# Nanobody design review: Sphingobacterium lipocalin-like protein

The target was a lipocalin-like protein from Sphingobacterium.

Target sequence: MNLYRLIILVFSVLLLSSHAQQNPIHKKWKLVAEEITYFNFDNTRYEESRDRLDSIKNETVLFLPNGSFKSSDGDGSYKIIKDSVHLFLNGSTVSLKYELKNSKLVMERHIKESRFIIRSKLYLE

Starting nanobody, numbered sequentially along the chain: QLQLVESGGGLVQAGGSMRLSCAASRNGGSLNTGWHRQAPGKQRELVAKIVHDITFYADSVKGRFTISRDNTKNTVYLQMNSLKVEDTAVYYCAARREYFGADYWGQGTQVTVSS

A model of the two together, with the target as the first chain:
Amino acid sequence: MNLYRLIILVFSVLLLSSHAQQNPIHKKWKLVAEEITYFNFDNTRYEESRDRLDSIKNETVLFLPNGSFKSSDGDGSYKIIKDSVHLFLNGSTVSLKYELKNSKLVMERHIKESRFIIRSKLYLE
Amino acid sequence: QLQLVESGGGLVQAGGSMRLSCAASRNGGSLNTGWHRQAPGKQRELVAKIVHDITFYADSVKGRFTISRDNTKNTVYLQMNSLKVEDTAVYYCAARREYFGADYWGQGTQVTVSS
């Protein structure tokens, strides 16, 4: 193997490493379902019979590499810090813990209400 | 962007009834929608809220006001019965978008209860 072929191999590995740094969240996601559960402020379950799994139709979100997002709820900017996506939309910040596995995305948030906490888990493909 | 349009306000005599409507320009979401009011010189207060199928009412309106939702019309209603002069206020619809949580407010509708 001559030096030229070694240089090409090294560049090819570097290019593959650069592509491996791409976050797979950067695509258009279809919202498929939302799971709603309720918690007391001490994190015990609140009225488990209210648990829901709702199908979602015609809702999408696109995360662009430049830090913008586009969604059926509106457009804004986002940042990823550790395992959380922080959305900035209409003067508000929403933070969702996310998991990416096998080309499926799950995003989870907690919403504090006057008597309970709502956990919303969004399932996206 | 989500837009909220309130309607149904106006002048009513004490003891009368009125229904406010809050129509969302898009899917209004299933998470929460509510009514707040602000009387002259007072802070805005929650009147009623519906979170999925769970309703909340201020003590001052419990038993007289009913919040309801028609998901086929993306509309939330506030039925106000046995109205009192103290119910006089600007009524605001507020909604949180279902999936990504931004808060939206309508421009308000005046309700005036005369004695």
């Amino acid at each position: 193997m001559n030096l030229y072929r070694l240089i090409i191999l090294v560049f090819s590995v570097l290019l593959l490493s650069s592509h491996a740094q791409q976050n797979p969240i950067h695509k258009k996601w279809k919202l498929v379902a939302e799971e709603i559960t309720y918690f007391n402020f001490d994190n015990t379950r609140y009225e488990e019979s209210r648990d829901r799994l709702d199908s979602i139709k015609n809702e999408t979100v696109l995360f662009l590499p430049n830090g913008s997002f586009k969604s059926s709820d509106g457009d804004g900017s986002y940042k990823i810090i550790k395992d959380s996506v922080h959305l900035f939309l209409n003067g508000s910040t929403v933070s969702l813990k996310y998991e990416l596995k096998n080309s499926k995305l799950v995003m989870e948030r907690h919403i504090k209400e006057s008597r309970f906490i709502i956990r919303s888990k969004l399932y996206l493909e | 962007q989500l837009q909220l349009v309130e309607s149904g306000g106006g002048l009513v005599q004490a003891g009368g009834s009125m229904r406010l409507s809050c129509a969302a320009s898009r899917n209004g979401g299933s998470l929460n929608t509510g009514w707040h009011r602000q009387a002259p010189g007072k802070q805005r207060e929650l009147v009623a809220k519906i979170v999925h199928d769970i309703t909340f009412y201020a003590d001052s309106v419990k038993g007289r006001f009913t919040i309801s939702r028609d998901n086929t019309k993306n509309t939330v209603y506030l039925q106000m019965n046995s109205l009192k002069v103290e119910d006089t206020a600007v009524y605001y619809c507020a909604a949180r978008r279902e999936y990504f949580g931004a808060d939206y407010w309508g421009q308000g509708t005046q309700v005036t209860v005369s004695s």

All structures and binding changes described here were computational predictions, not measurements.

## Step 1: F56W

Logged F56W in CDR2. Predicted affinity for the target: maintained. F56 had rested against target R115 and F116, whereas tryptophan found no lasting partner. Elsewhere, binder Y104 gained a hydrogen bond to target D73, and binder D103 lost one to target N90. The starting design remained the running best.

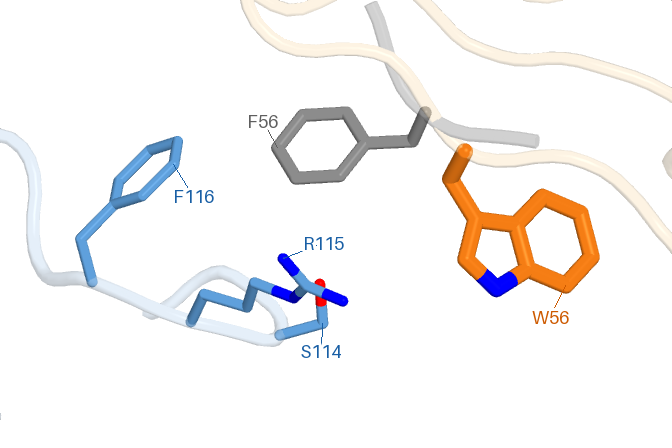
F56W, with the old side chain in gray, the new one in orange, and target S114, R115 and F116 in blue. Only one of the repeated predictions is pictured each time, with dashes for its possible hydrogen bonds; the text counts only contacts that most of the models share.

## Step 2: R97K

Against the target, the R97K variant was predicted to perform on par with the running best. Lysine preserved this CDR3 position's salt bridge with target D73, suggesting that either positive side chain could serve. The replacement was not kept.

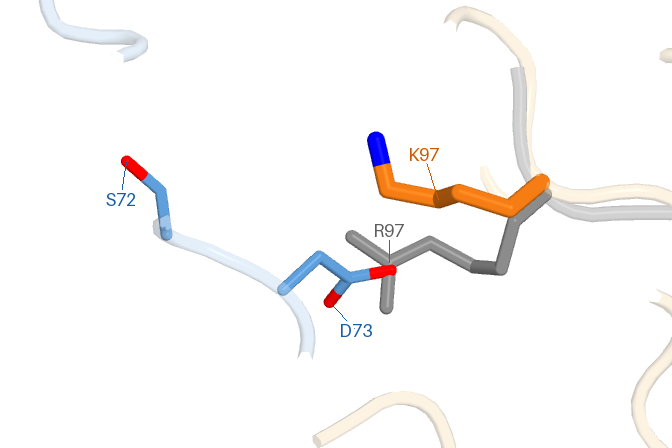
R97K beside target S72 and D73.

## Step 3: D53W

D53W, in CDR2, left modelled binding essentially unchanged. Tryptophan traded a salt bridge with target R50 for packing against target Y46, E47 and R50. The pose shifted, bringing new contacts but breaking the salt bridge between binder K49 and target E113. Gains and losses may have cancelled, and D53 stayed.

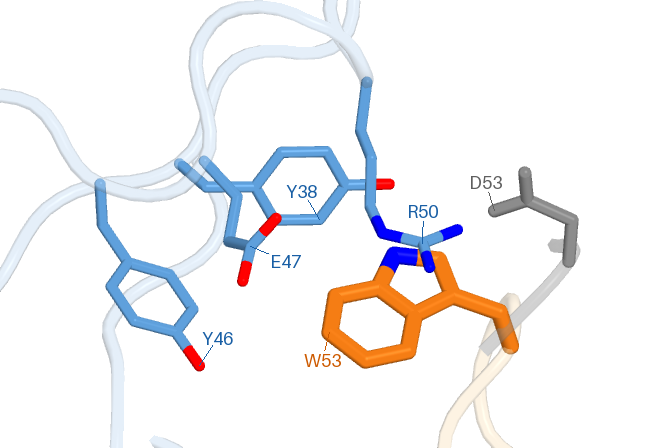
D53W with target Y38, Y46, E47 and R50.

## Step 4: F100W

Per the model, binding after F100W moved neither up nor down. In CDR3, F100 had reached a largely hydrophobic patch including target L31, V61, L87, M107 and L122. Tryptophan touched only target V61 and D73. A new salt bridge from binder R26 to target D73 may have compensated. F100 was retained.

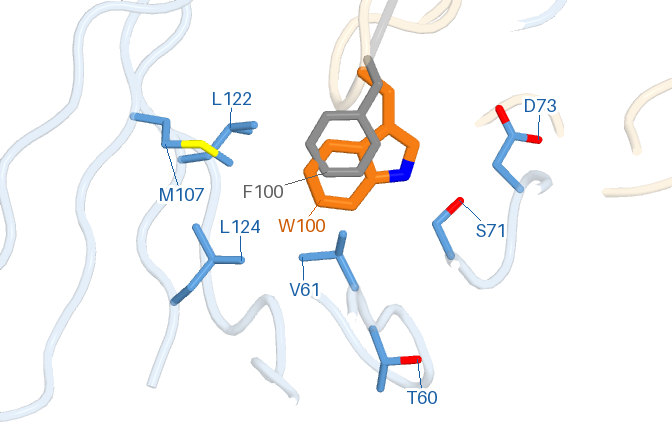
F100W with target residues including V61, D73, M107 and L122.

## Step 5: H52Y

Logged H52Y in CDR2. Predicted affinity for the target: improved. Histidine had touched target I36 and hydrogen-bonded to target R52. Tyrosine instead hydrogen-bonded to target E34 and lay against target I36, I111 and I118. Its larger ring probably suited these nonpolar strand residues while placing a hydroxyl within reach of the carboxylate. This variant became the running best.

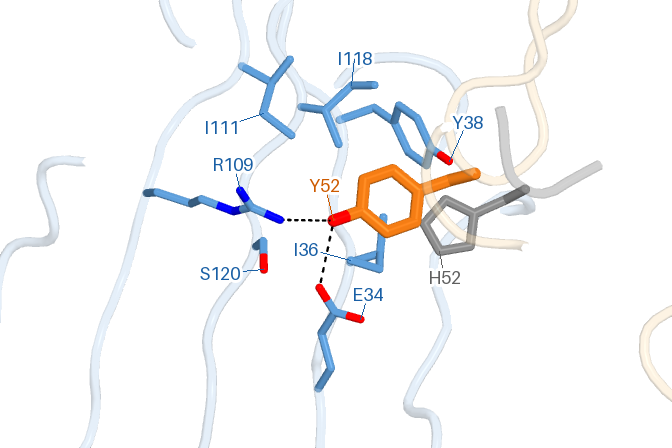
H52Y among target residues including E34, I36, I111 and I118.

## Step 6: D53I

The D53I variant performed far worse than the running best in the prediction. By now, binder D53 had a salt bridge with target R52 and a backbone hydrogen bond to target R50. The isoleucine variant could not be placed reliably, so no new contacts were available to explain the drop. Lost charge may have mattered, although tryptophan had been tolerated here before H52Y. The replacement was dropped.

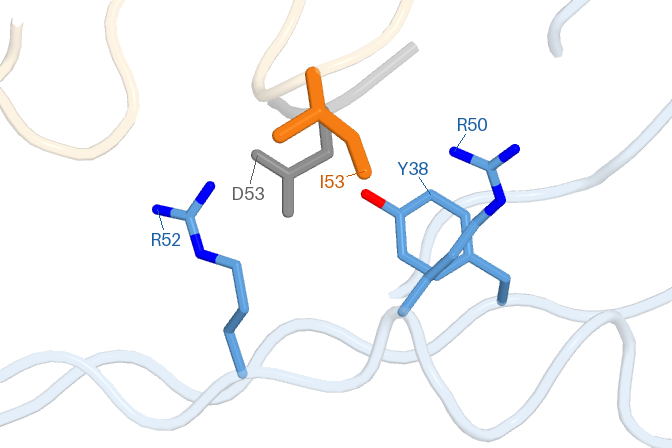
D53I with target Y38, R50 and R52.

## Step 7: Y99W

Y99W, in CDR3, greatly strengthened predicted binding. Tryptophan kept tyrosine's contacts with target L31, I56, E59 and L122, and added packing and a hydrogen bond with target E34. The broader indole plausibly filled this partly nonpolar site better while offering its NH to the acid. Hydrogen bonds also formed from the binder's D53 backbone to target Y38, and from binder R96 to target S92. Y99W joined H52Y in the running best.

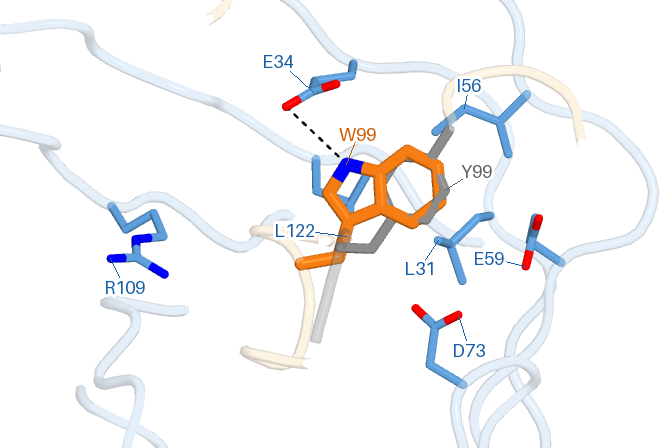
Y99W among target residues including L31, E34, I56, E59 and L122.

## Step 8: A102E

Per the model, binding after A102E moved sharply downward. This CDR3 alanine had sat against target D73, whereas glutamate hydrogen-bonded to target N90. Binder K49, V51 and R96 lost interactions with target E113, I118 and S92, respectively. Extra bulk, or negative charge near target D73, may have disturbed the fit. A102 stayed.

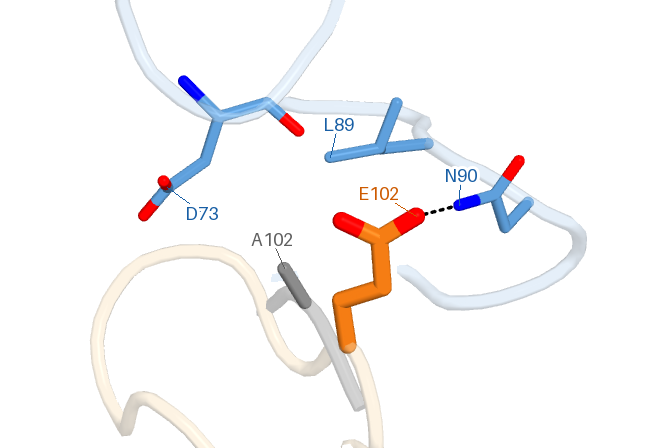
A102E near target D73, L89 and N90.

## Step 9: R96K

Logged R96K in CDR3. Predicted affinity for the target: maintained. Arginine had hydrogen-bonded to target S92 but also lay near the like-charged target R109. Lysine made no persistent contact, so either the bond mattered little or relief from repulsion offset its loss. R96 was retained.

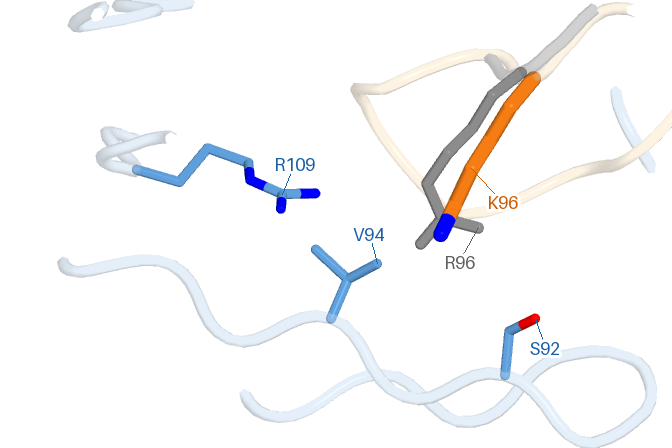
R96K with target S92, V94 and R109.

## Step 10: E98K

Against the target, the E98K variant was predicted to perform far worse than the running best. In CDR3, E98 had formed a salt bridge with target R109 and leaned on target I111. Lysine kept only the backbone hydrogen bond to R109, and binder D53 lost its backbone bonds to target Y38 and R50. Reversing the charge beside an arginine was the likely cause. The replacement was discarded.

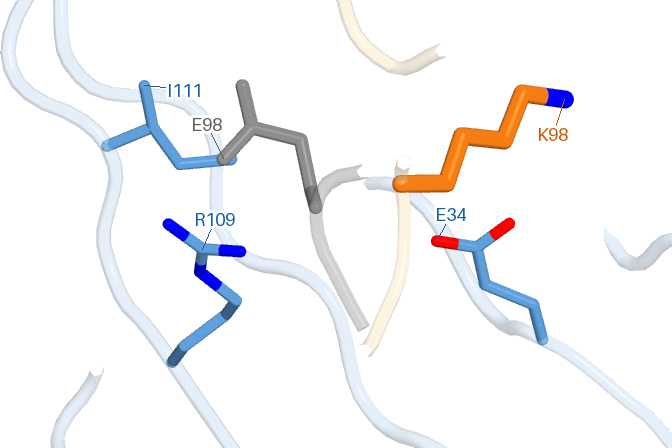
E98K beside target E34, R109 and I111.

## Step 11: T55Q

T55Q left computed binding about the same. This CDR2 threonine had only grazed target S114, and glutamine made no stable contact, consistent with a peripheral position. The running best stood.

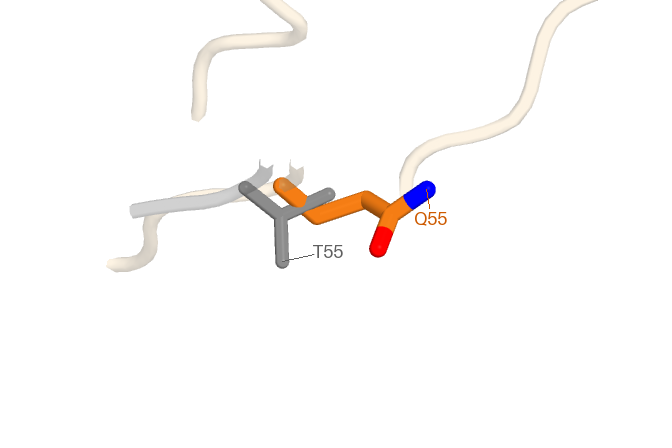
T55Q, with no target residue near enough to be drawn.

## Step 12: A102Y

Per the model, binding after A102Y fell far below the running best. Tyrosine kept alanine's contact with target D73 and also reached target L89. However, hydrogen bonds vanished elsewhere, including those from binder W99 to target E34 and from the binder's D53 backbone to target Y38. Since a neutral residue also hurt, size seemed a better explanation than charge alone. Alanine was kept.

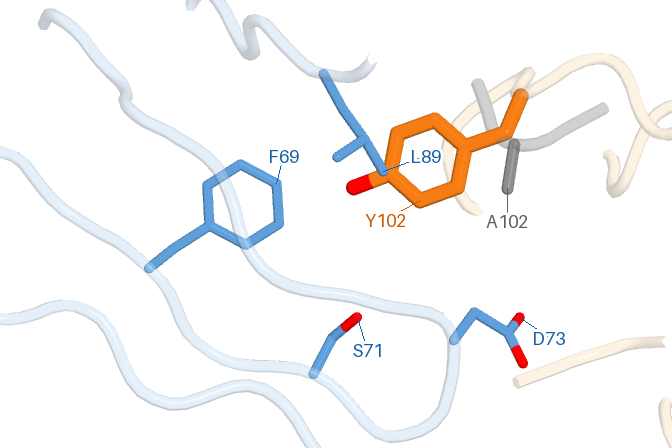
A102Y with target F69, S71, D73 and L89.

## Step 13: F100T

Logged F100T. Predicted affinity for the target: maintained. Threonine gave up phenylalanine's contacts with target L31, V61, S71 and L87, and hydrogen-bonded to target D73. Binder W99 picked up target V61, L87 and M107, perhaps covering for the missing ring. The replacement was not carried forward.

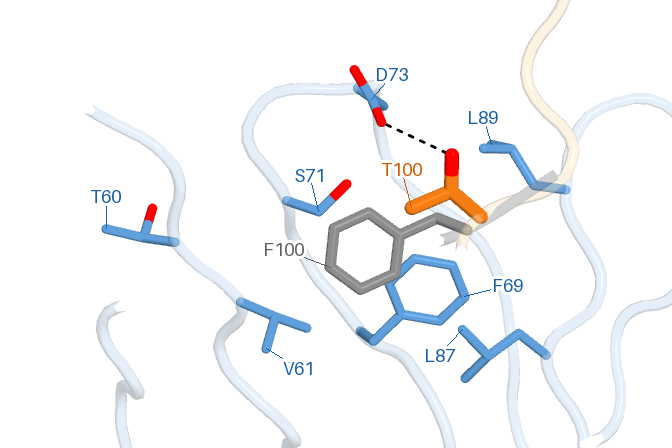
F100T with target residues including V61, S71, D73 and L87.

## Step 14: A102D

The A102D variant performed far worse than the running best in the model. Aspartate left alanine's partner, target D73, for target L89 and N90, hydrogen-bonding to the latter. Binder W99 lost its hydrogen bond to target E34 and its contact with target E59. Like glutamate and tyrosine, aspartate may have been too large for the loop to sit as before. It was rejected.

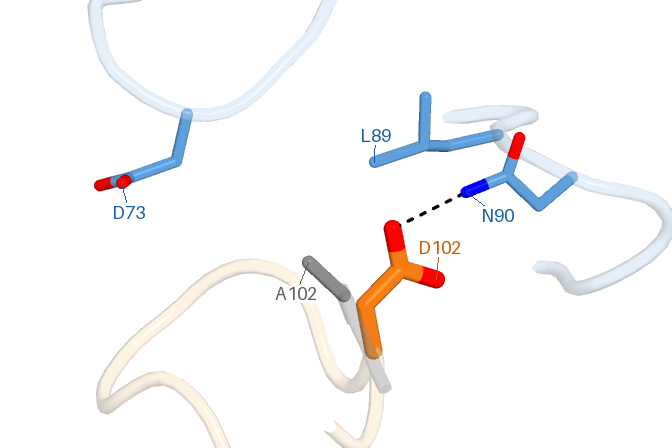
A102D near target D73, L89 and N90.

## Step 15: F56Y

F56Y left predicted binding effectively unchanged. In the running best, binder F56 only brushed target S114, and tyrosine's added hydroxyl found no steady partner on the target. F56 stayed.

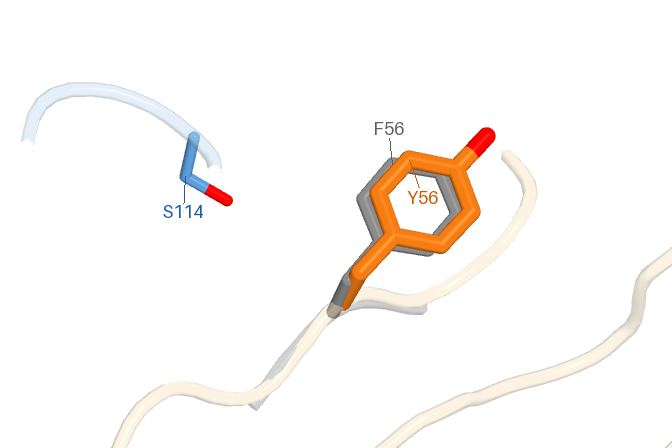
F56Y beside target S114.

## Step 16: G29S

Per the model, binding after G29S moved neither up nor down. This CDR1 glycine had made no lasting contact, while serine hydrogen-bonded to target D54. Binder D53 gained a hydrogen bond to target Y38, but the binder's G101 backbone lost one to target S92, possibly offsetting the gains. The replacement was not kept.

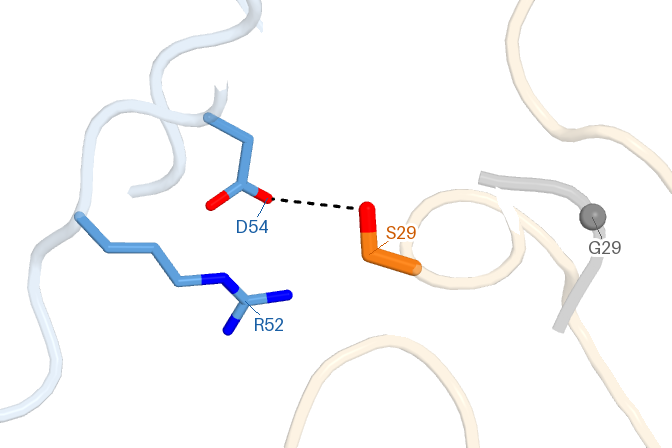
G29S with target R52 and D54, the old binder overlaid on the new pose.

## The final design

The best design overall carried H52Y and Y99W. It was predicted to bind far better than the starting nanobody, with a confidently modelled interface.

Final sequence: QLQLVESGGGLVQAGGSMRLSCAASRNGGSLNTGWHRQAPGKQRELVAKIVYDITFYADSVKGRFTISRDNTKNTVYLQMNSLKVEDTAVYYCAARREWFGADYWGQGTQVTVSS

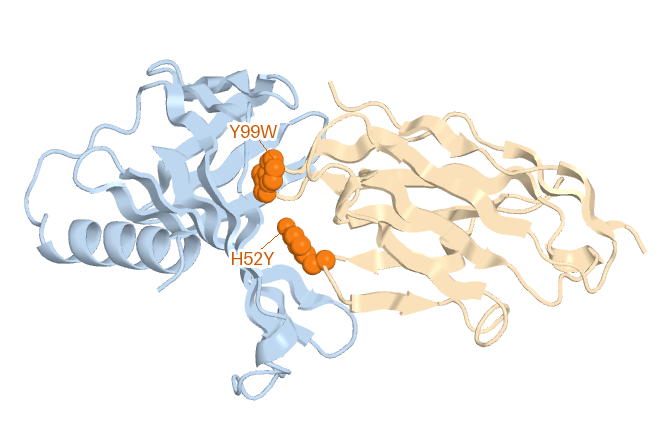
The final complex, with the target in pale blue, the binder in pale orange, and the side chains changed by H52Y and Y99W as orange spheres.

## What this target wants from a binder

The predictions favored large aromatics able to donate a hydrogen bond at binder positions 52 and 99. Y52 covered target I36 and I118, W99 covered target L31, I56 and L122, and both bonded to target E34.

They also favored complementary charges around these rings, most clearly binder E98 opposite target R109. Binder D53 paired with target R52, though the need for an acid there was less certain. Arginine or lysine at binder position 97 suited target D73. Binder R26, K49, V51, I54 and Y104 also lined the final interface but were never varied.

Binder position 102 did best as a small alanine. The changes to avoid, on these predictions, were larger or acidic residues there, a positive charge at 98, and isoleucine at 53. The replacements tried at binder positions 29, 55, 56, 96 and 100 were tolerated without benefit, and an added hydrogen bond did not by itself ensure better predicted binding.